Researcher: An exposed loop phenylalanine, offering both its ring and its backbone, marks this site on a thioesterase domain-containing protein from Alcaligenaceae.

The target is: MVALPTRFNERQSLMNSSHLVPDGFAPIFMVEPFTTMIGPIYSKPDGANLFRLGFRVSQEHLNIERVVHGGMLSTVADQAIGVNVAHANNQTNDVLTMHLSVDFISPAVLGDWVEASVSLSKVSGRVRFGNCELRVGDRLVLKASAIFAARVHKDR

The starting nanobody is: QVQLVESGGGSVQAGGSLRLSCAASGSGVKLYIFGWFRQAPGKEREGVAALLTDDGSTYYANSVKGRFTVSLDNAKNTVYLQMNSLKPEDTALYYCAASSKRLRYLFGENTFDYWGQGTQVTVSA

A model of the two together, with the target as the first chain:
């Protein structure tokens, strides 16, 4: 090869040509190092000022039983609820997780497209509440609830 | 309306540096996010860097961290991308983008409302 495509670049090209990502999702390209390490993670608008997250299960996500690691699923749940809490009411707030409760319902496996859908319970004040479900198609993989501490940015 | 005009592209040998500029003009719309994207031939456009205008926070794709720096000159309403230690895989058409959406954590291509026409960067071995 004239220039070896990096293994990452080659996989990106194959993924793009294979329709690996459902319509409307775009990669979140600028996130903290941890999200970069587990990614790519995708988002799309989910009506009512919400954002849906998703990811394609890869080898790096699997535990020794070859199903998606519970920590990976928990991370996506935390991020999904957190980003929605942070942007609630057309605002931008710093948020920190205070509590995450997770029920693991069924496994996800290599090649699965996992989507996180979020509902918000209370998004005003310093303490904010939200929930999400992770699904592969119609199959429920995980449900979660979370509590966040919010620090409201002072605009001026 | 908002116009974004990129400049500073060109050809450079591996290990070299370039600085891209993006002049933003127009009125009536507050821009909360500036972003840089790139597209190599035959590939999808990918995010490179972003800057939040509210507090100056910056974000980078993993492939460019430590080598690229995004900055904003408020007086000139101009966003810069300093690209150091360039590699052949950085060869691409580079786009400046901006968003009127007030978002902190969701920097995908679908976040950005305004786009420049792009400036070519070519890095030879």
């Amino acid at each position: 090869m004239v220039a070896l495509p990096t293994r990452f670049n080659e996989r990106q090209s194959l993924m793009n040509s294979s329709h690996l990502v459902p319509d409307g999702f775009a990669p979140i390209f600028m996130v903290e190092p941890f999200t970069t390490m587990i990614g790519p993670i995708y988002s799309k608008p989910d009506g009512a000022n919400l954002f849906r997250l998703g990811f394609r299960v890869s080898q790096e996500h699997l535990n020794i039983e070859r199903v998606v690691h519970g920590g990976m699923l928990s991370t996506v749940a935390d991020q999904a609820i957190g980003v929605n809490v942070a942007h609630a009411n057309n605002q931008t707030n710093d948020v920190l997780t205070m509590h995450l409760s997770v029920d693991f319902i069924s496994p996800a496996v290599l090649g699965d497209w996992v989507e996180a859908s979020v509902s918000l319970s209370k998004v005003s004040g310093r303490v904010r509440f939200g929930n999400c479900e992770l699904r592969v198609g119609d199959r429920l993989v995980l449900k979660a609830s979370a509590i966040f501490a919010a620090r409201v940015h002072k605009d001026r | 309306q908002v116009q974004l005009v990129e400049s500073g592209g060109g050809s450079v040998q591996a290990g070299g540096s370039l600085r891209l500029s993006c002049a933003a003009s127009g009125s009536g719309v507050k821009l909360y996010i500036f972003g840089w994207f790139r597209q190599a031939p035959g590939k999808e456009r990918e995010g490179v860097a972003a800057l939040l205008t509210d507090d100056g926070s910056t974000y980078y794709a993993n492939s460019v961290k430590g080598r690229f720096t995004v900055s904003l000159d408020n007086a000139k309403n101009t966003v810069y991308l300093q690209m150091n230690s360039l590699k052949p895989e950085d060869t691409a058409l580079y786009y400046c983008a901006a968003s009127s959406k007030r978002l902190r954590y969701l920097f995908g291509e679908n976040t950005f409302d305004y786009w420049g026409q792009g400036t070519q960067v070519t890095v030879s071995a």

Modeller: Numbering is sequential along each chain, without an antibody scheme. All structures, and all verdicts on binding, are computed rather than measured. That phenylalanine is the target's Phe29, which pairs backbones with the binder's Phe107 in CDR3. Below, changed residues are always the binder's and their partners the target's.

Researcher: Take Arg104 to Gln with Gly108 to Val. Arg104 salt-bridges Asp94, lies against Thr92 and hydrogen-bonds His87 through its backbone; Gly108 grazes Pro27. Summarise the consequence.

Modeller: Reduced predicted binding, so the start remains the running best. No reliable pose emerges. Losing the charge pair or crowding the glycine's position could each be responsible.

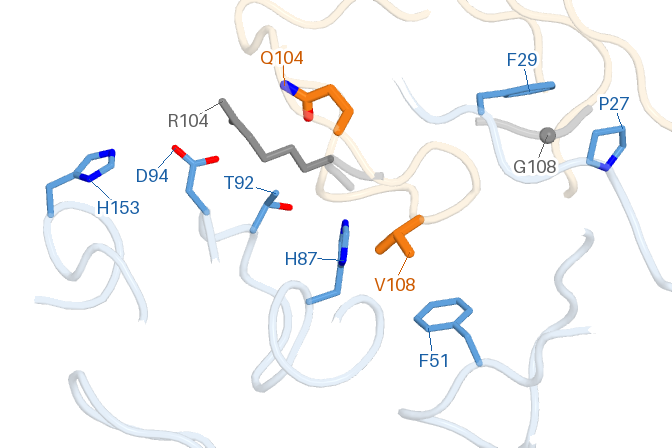
Arg104 to Gln and Gly108 to Val near target Pro27, His87 and Asp94, with old side chains gray, new ones orange and target residues blue. Each close-up shows one of several predicted models, with close polar atoms joined by dashes; the discussion ignores those that don't recur across predictions.

Researcher: Classify Glu109 to Thr, in CDR3. The glutamate only brushes Ala26.

Modeller: Predicted binding increases, and this becomes the running best. Threonine brushes Ala26 and Pro27, while binder Tyr105 slips off Val83. Contacts explain little, though a neutral residue may suit this nonpolar loop better.

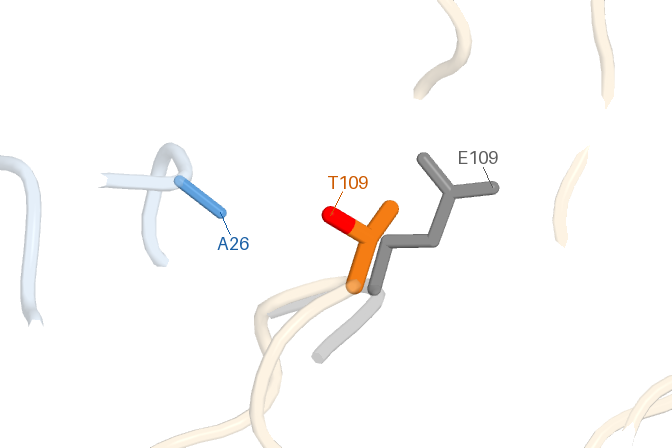
Glu109 to Thr beside target Ala26.

Researcher: Gain, loss or no change from Lys101 to Ala with Leu103 to His? Lys101 has no lasting partner; Leu103 rests on Phe51 and His87.

Modeller: A predicted loss. Ala101 skims Asn90, and His103 keeps His87 but leaves Phe51. Neither change can be blamed individually.

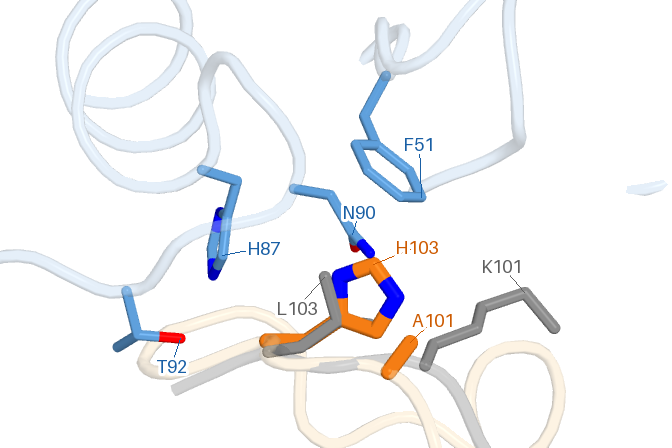
Lys101 to Ala and Leu103 to His near target Phe51, His87 and Asn90.

Researcher: Would Ala50 to Gly, Leu103 to Phe and Arg104 to Ile bind differently from the running best? Ala50, in CDR2, grazes Met30; Leu103 covers Phe51 and His87, and Arg104 pairs with Asp94.

Modeller: Yes, far more weakly by prediction, with no dependable pose. Isoleucine cannot form the salt bridge, a plausible but unisolated cause.

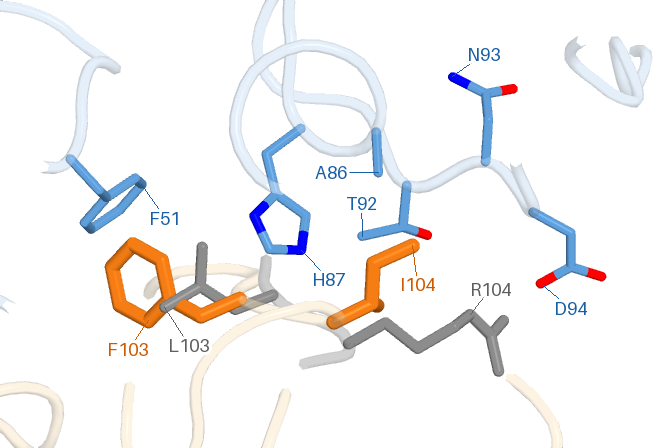
Leu103 to Phe and Arg104 to Ile, overlaid on the earlier pose near target Phe51, His87 and Asp94.

Researcher: I'm worried about Tyr32 to Leu with Leu103 to His. Tyr32, in CDR1, has no steady partner, but Leu103 meets Phe51 and His87. Should I be?

Modeller: Yes, binding is predicted to worsen. Leu32 stays unengaged and His103 retains both partners, but binder Leu106 loses His87. The effect may be indirect, through CDR3's shape.

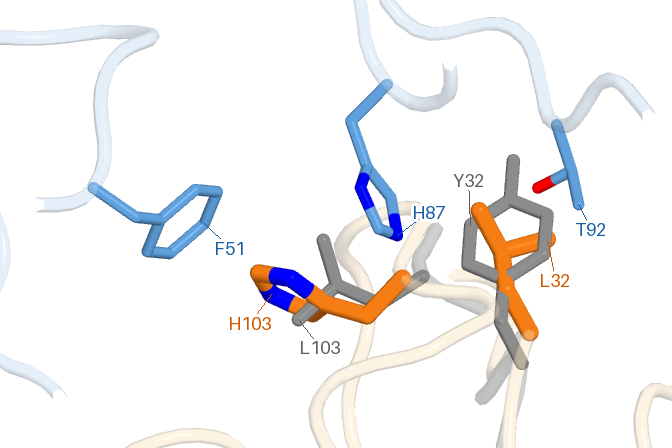
Tyr32 to Leu and Leu103 to His, with target Phe51, His87 and Thr92.

Researcher: Should I prioritize Tyr59 to Arg with Leu103 to His? Tyr59, in CDR2, lies on Met30, and Leu103 on Phe51 and His87.

Modeller: Yes, predicted binding rises, and both changes join the running best. Arg59 still lies on Met30 and His103 on His87. Binder Asn62 gains a hydrogen bond to Thr36, and binder Arg102 reaches Gln91. Since His103 also appears in two losing variants, Arg59 may be what helps, though it is never tried alone.

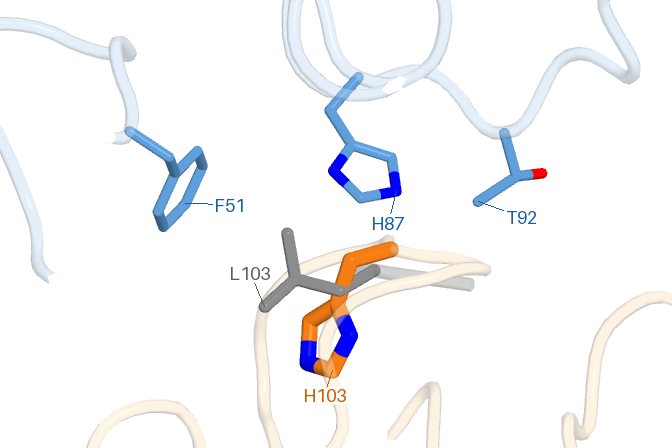
Leu103 to His near target Phe51, His87 and Thr92.

Researcher: Summarise His103 to Arg with Phe107 to Trp. His103 contacts His87; Phe107 pairs with Phe29's backbone and leans on Met30.

Modeller: Greatly reduced predicted binding. Arg103 touches Phe51 and His87, while Trp107 moves to Ile28, Ser43, Leu53 and Val83. The backbone pairing disappears, as does binder Asn62's bond to Thr36. The larger ring probably finds new partners at the expense of that alignment.

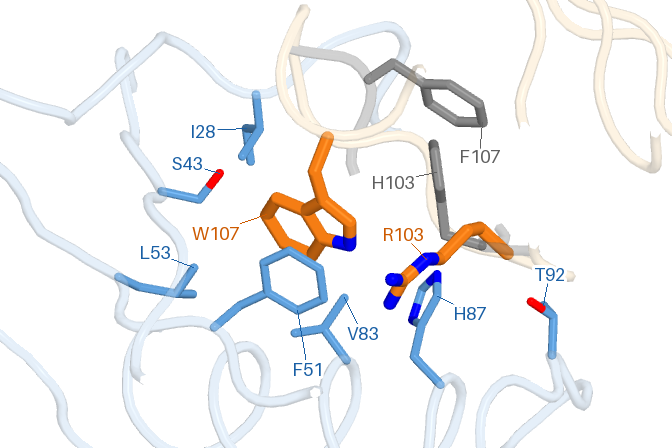
His103 to Arg and Phe107 to Trp among target Ile28, Phe51, Leu53 and Val83.

Researcher: Classify Gly108 to Leu. The glycine lightly touches Pro27 and Phe29.

Modeller: Sharply decreased in the prediction, with no convincing pose. This change stands alone, suggesting that the loop needs glycine's small size or backbone freedom here.

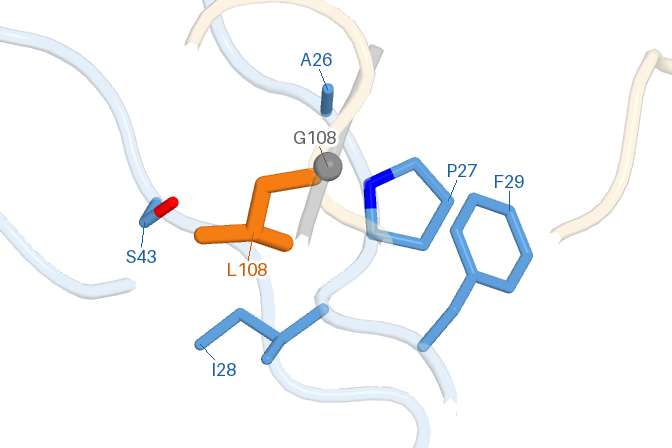
Gly108 to Leu, overlaid on the earlier pose beside target Pro27 and Phe29.

Researcher: Gain, loss or no change from Gly56 to Asp? This CDR2 glycine grazes Arg156.

Modeller: Essentially no predicted change, so glycine stays. Asp56 forms a salt bridge with Arg156, but an exposed pair at the target's tail may barely repay the cost of shedding water.

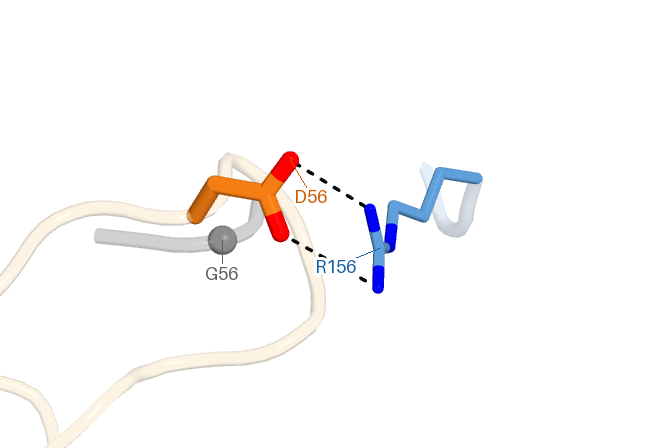
Gly56 to Asp beside target Arg156.

Researcher: Would Tyr105 to Gln, Leu106 to Ile and Gly108 to Val bind differently? Tyr105 covers Val83 and Ala86 and hydrogen-bonds His87 through its backbone. Leu106 nestles among Ile28, Phe51, Val83 and His87; Gly108 skims Pro27 and Phe29.

Modeller: Yes, much more weakly, as modelled. The binder shifts: Gln105 and Val108 make only glancing contacts, and Ile106 keeps just Val83. Together they seem to dismantle the hydrophobic centre.

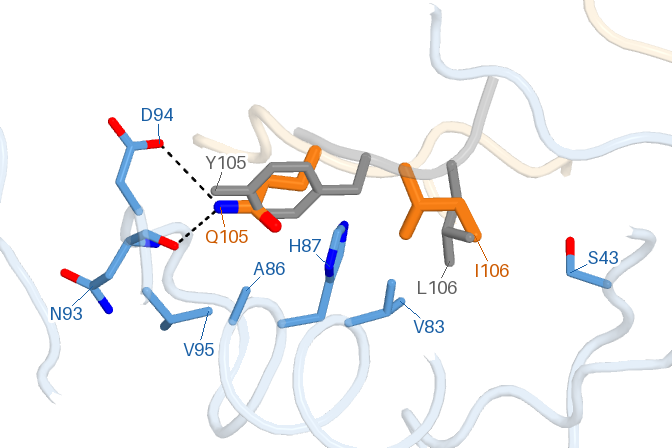
Tyr105 to Gln and Leu106 to Ile near target Val83, Ala86 and His87.

Researcher: Should I worry about Tyr32 to His, His103 to Tyr and Leu106 to Tyr? Tyr32 is unengaged, His103 touches His87, and Leu106 sits in its pocket.

Modeller: Yes, predicted binding falls. His32 stays unengaged, and Tyr103 adds Phe51 and a backbone bond to Thr92. Tyr106 hydrogen-bonds Gln79 but gives up Phe51 and His87. The new bonds may not compensate for leucine's fit.

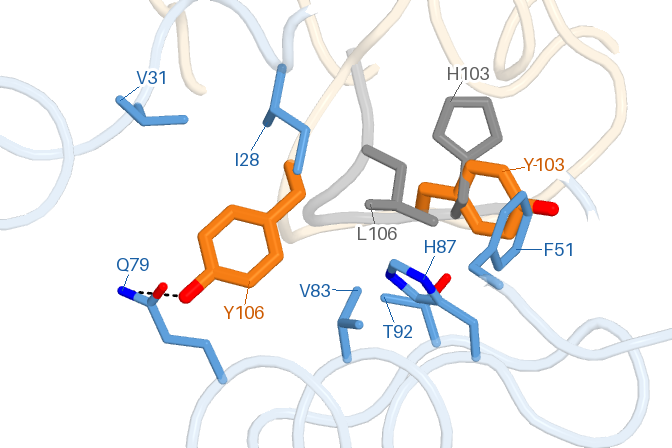
His103 to Tyr and Leu106 to Tyr near target Phe51, Gln79 and Thr92.

Researcher: Should I prioritize Phe107 to Leu with Asn110 to Val? Phe107 holds Phe29 and Met30. Asn110 rests on Ala26 and hydrogen-bonds the backbones of Gly24 and Ser43.

Modeller: No, predicted binding drops steeply, and no pose is trustworthy. Valine's side chain cannot hydrogen-bond and leucine lacks the ring; either could matter.

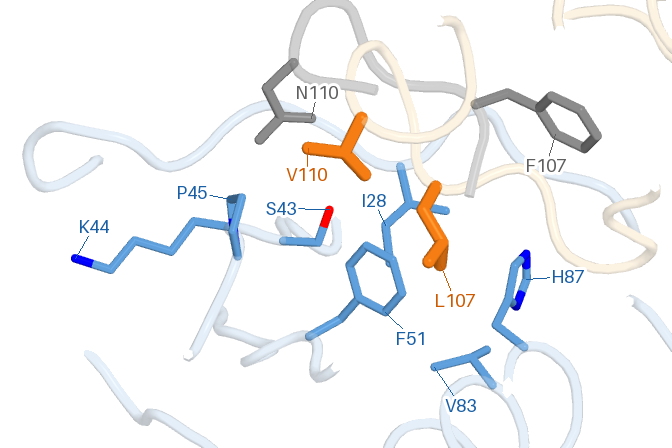
Phe107 to Leu and Asn110 to Val near target Ile28, Ser43 and Pro45.

Researcher: Summarise Thr109 to Trp. The threonine just reaches Ala26.

Modeller: Reduced predicted binding. Tryptophan presses against Ala26, and binder Tyr105 gains a hydrogen bond to Asp94. These added contacts leave the decline unexplained.

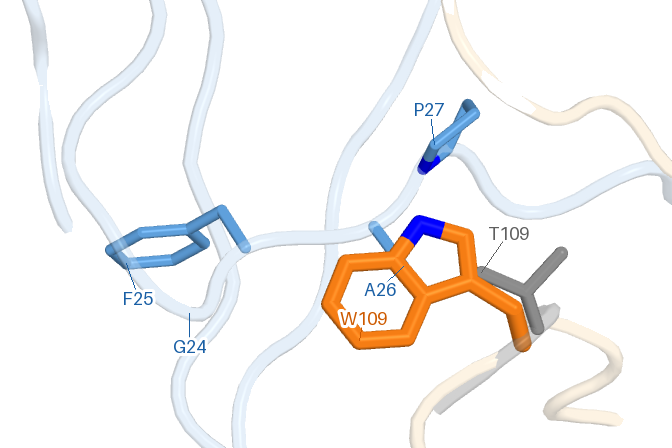
Thr109 to Trp beside target Ala26 and Pro27.

Researcher: Classify Phe107 to Glu, at the position that pairs with Phe29 and leans on Met30.

Modeller: A large predicted decrease. Glu107 keeps the backbone bond and lies against Phe29, but loses Met30, and the binder's contacts with Thr36 and Gln91 vanish. The side chain apparently matters too, with a charge poorly suited to these nonpolar neighbours.

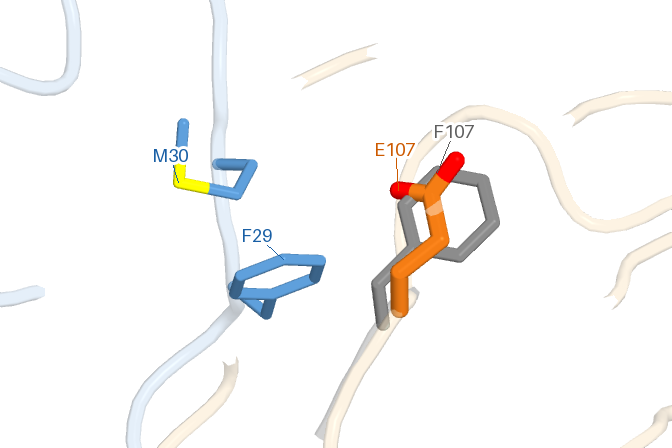
Phe107 to Glu beside target Phe29 and Met30.

Researcher: Gain, loss or no change from Asp55 to Ser with Tyr105 to Trp? Asp55, in CDR2, brushes His153 and Arg156; Tyr105 lies along Val83, Ala86 and His87.

Modeller: A heavy predicted loss, without a reliable pose. Tryptophan may be too bulky against that helix, though the lost negative charge could contribute.

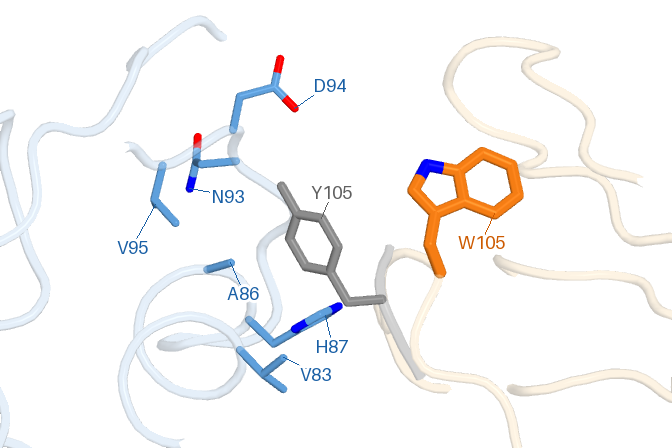
Tyr105 to Trp near target Val83, Ala86 and Val95.

Researcher: Would Leu106 to Ile with Thr111 to Ser bind differently? Leu106 meets Ile28, Phe51, Val83 and His87; Thr111 grazes Phe51.

Modeller: Yes, far more weakly in the model. The binder moves, Ile106 merely brushes Ile28, and Ser111 has no steady partner. Isoleucine branches nearer the backbone than leucine, which may spoil the fit in both variants carrying it.

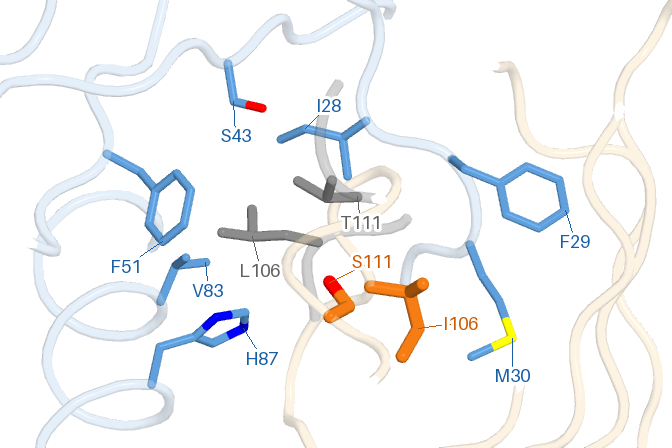
Leu106 to Ile and Thr111 to Ser near target Ile28, Phe51 and Val83.

Researcher: Should I worry about Asn110 to Ser? The asparagine bonds to the backbones of Gly24 and Ser43.

Modeller: Yes, binding is predicted to worsen greatly, and no credible pose remains. Serine is polar but probably too short to bridge both partners.

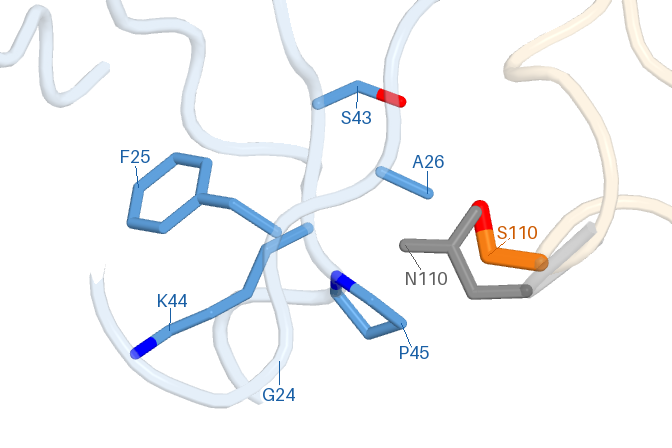
Asn110 to Ser, overlaid on the earlier pose near target Gly24 and Ser43.

Researcher: Should I prioritize Ile33 to Thr, Asp54 to Gly and Lys101 to Ala? Ile33, in CDR1, has no steady partner. Asp54, in CDR2, skims Thr92 and Arg156, and Lys101 skims Asn90.

Modeller: Yes, predicted binding rises, and all three are kept. Thr33 stays unengaged, Ala101 still skims Asn90, and Gly54 brushes Lys154, Asp155 and Arg156. Removing a negative charge near Asp155 may help, but such light contacts cannot assign credit.

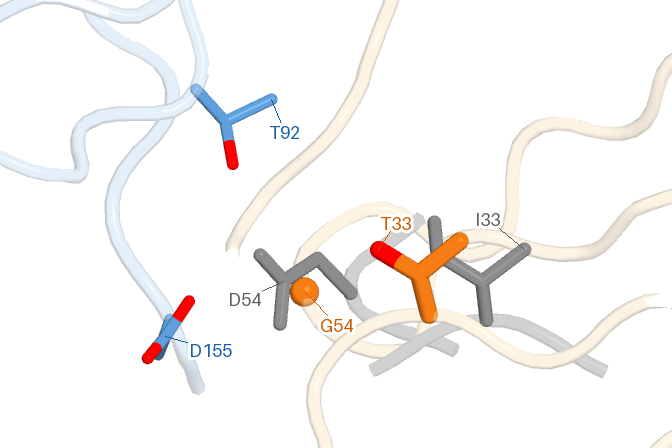
Asp54 to Gly and Ile33 to Thr, with target Thr92 and Asp155.

Researcher: Which design is best overall?

Modeller: That last variant, predicted to bind far better than the start, with a confidently modelled interface. It carries Thr33, Gly54, Arg59, Ala101, His103 and Thr109.

Its sequence is: QVQLVESGGGSVQAGGSLRLSCAASGSGVKLYTFGWFRQAPGKEREGVAALLTGDGSTRYANSVKGRFTVSLDNAKNTVYLQMNSLKPEDTALYYCAASSARHRYLFGTNTFDYWGQGTQVTVSA

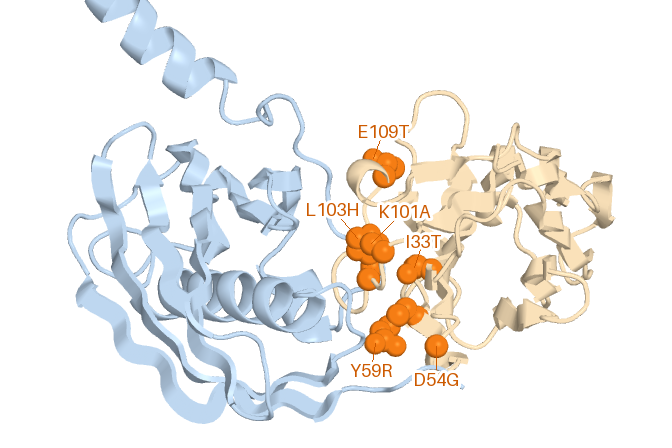
The final complex, with the target pale blue, the binder pale orange and side chains differing from the start as orange spheres.

Researcher: What does this target want from a binder?

Modeller: The predictions favor preserving the middle of CDR3. Single changes support Phe107 pairing with target Phe29 and covering Met30, side-chain-free Gly108, and Asn110 bridging target Gly24 and Ser43. Combined changes suggest keeping positive Arg104 for target Asp94, aromatic Tyr105 against the Val83 helix, and Leu106 in the pocket between target Ile28, Phe51, Val83 and His87.

The predicted gains come around that core, from small, neutral Thr109 and from combinations involving CDR2. Avoid charge at binder position 107, bulk at 108 or 109 and a shortened side chain at 110, and be wary of isoleucine at 106 or tryptophan at 105 and 107. An extra salt bridge or hydrogen bond does not by itself improve predicted binding.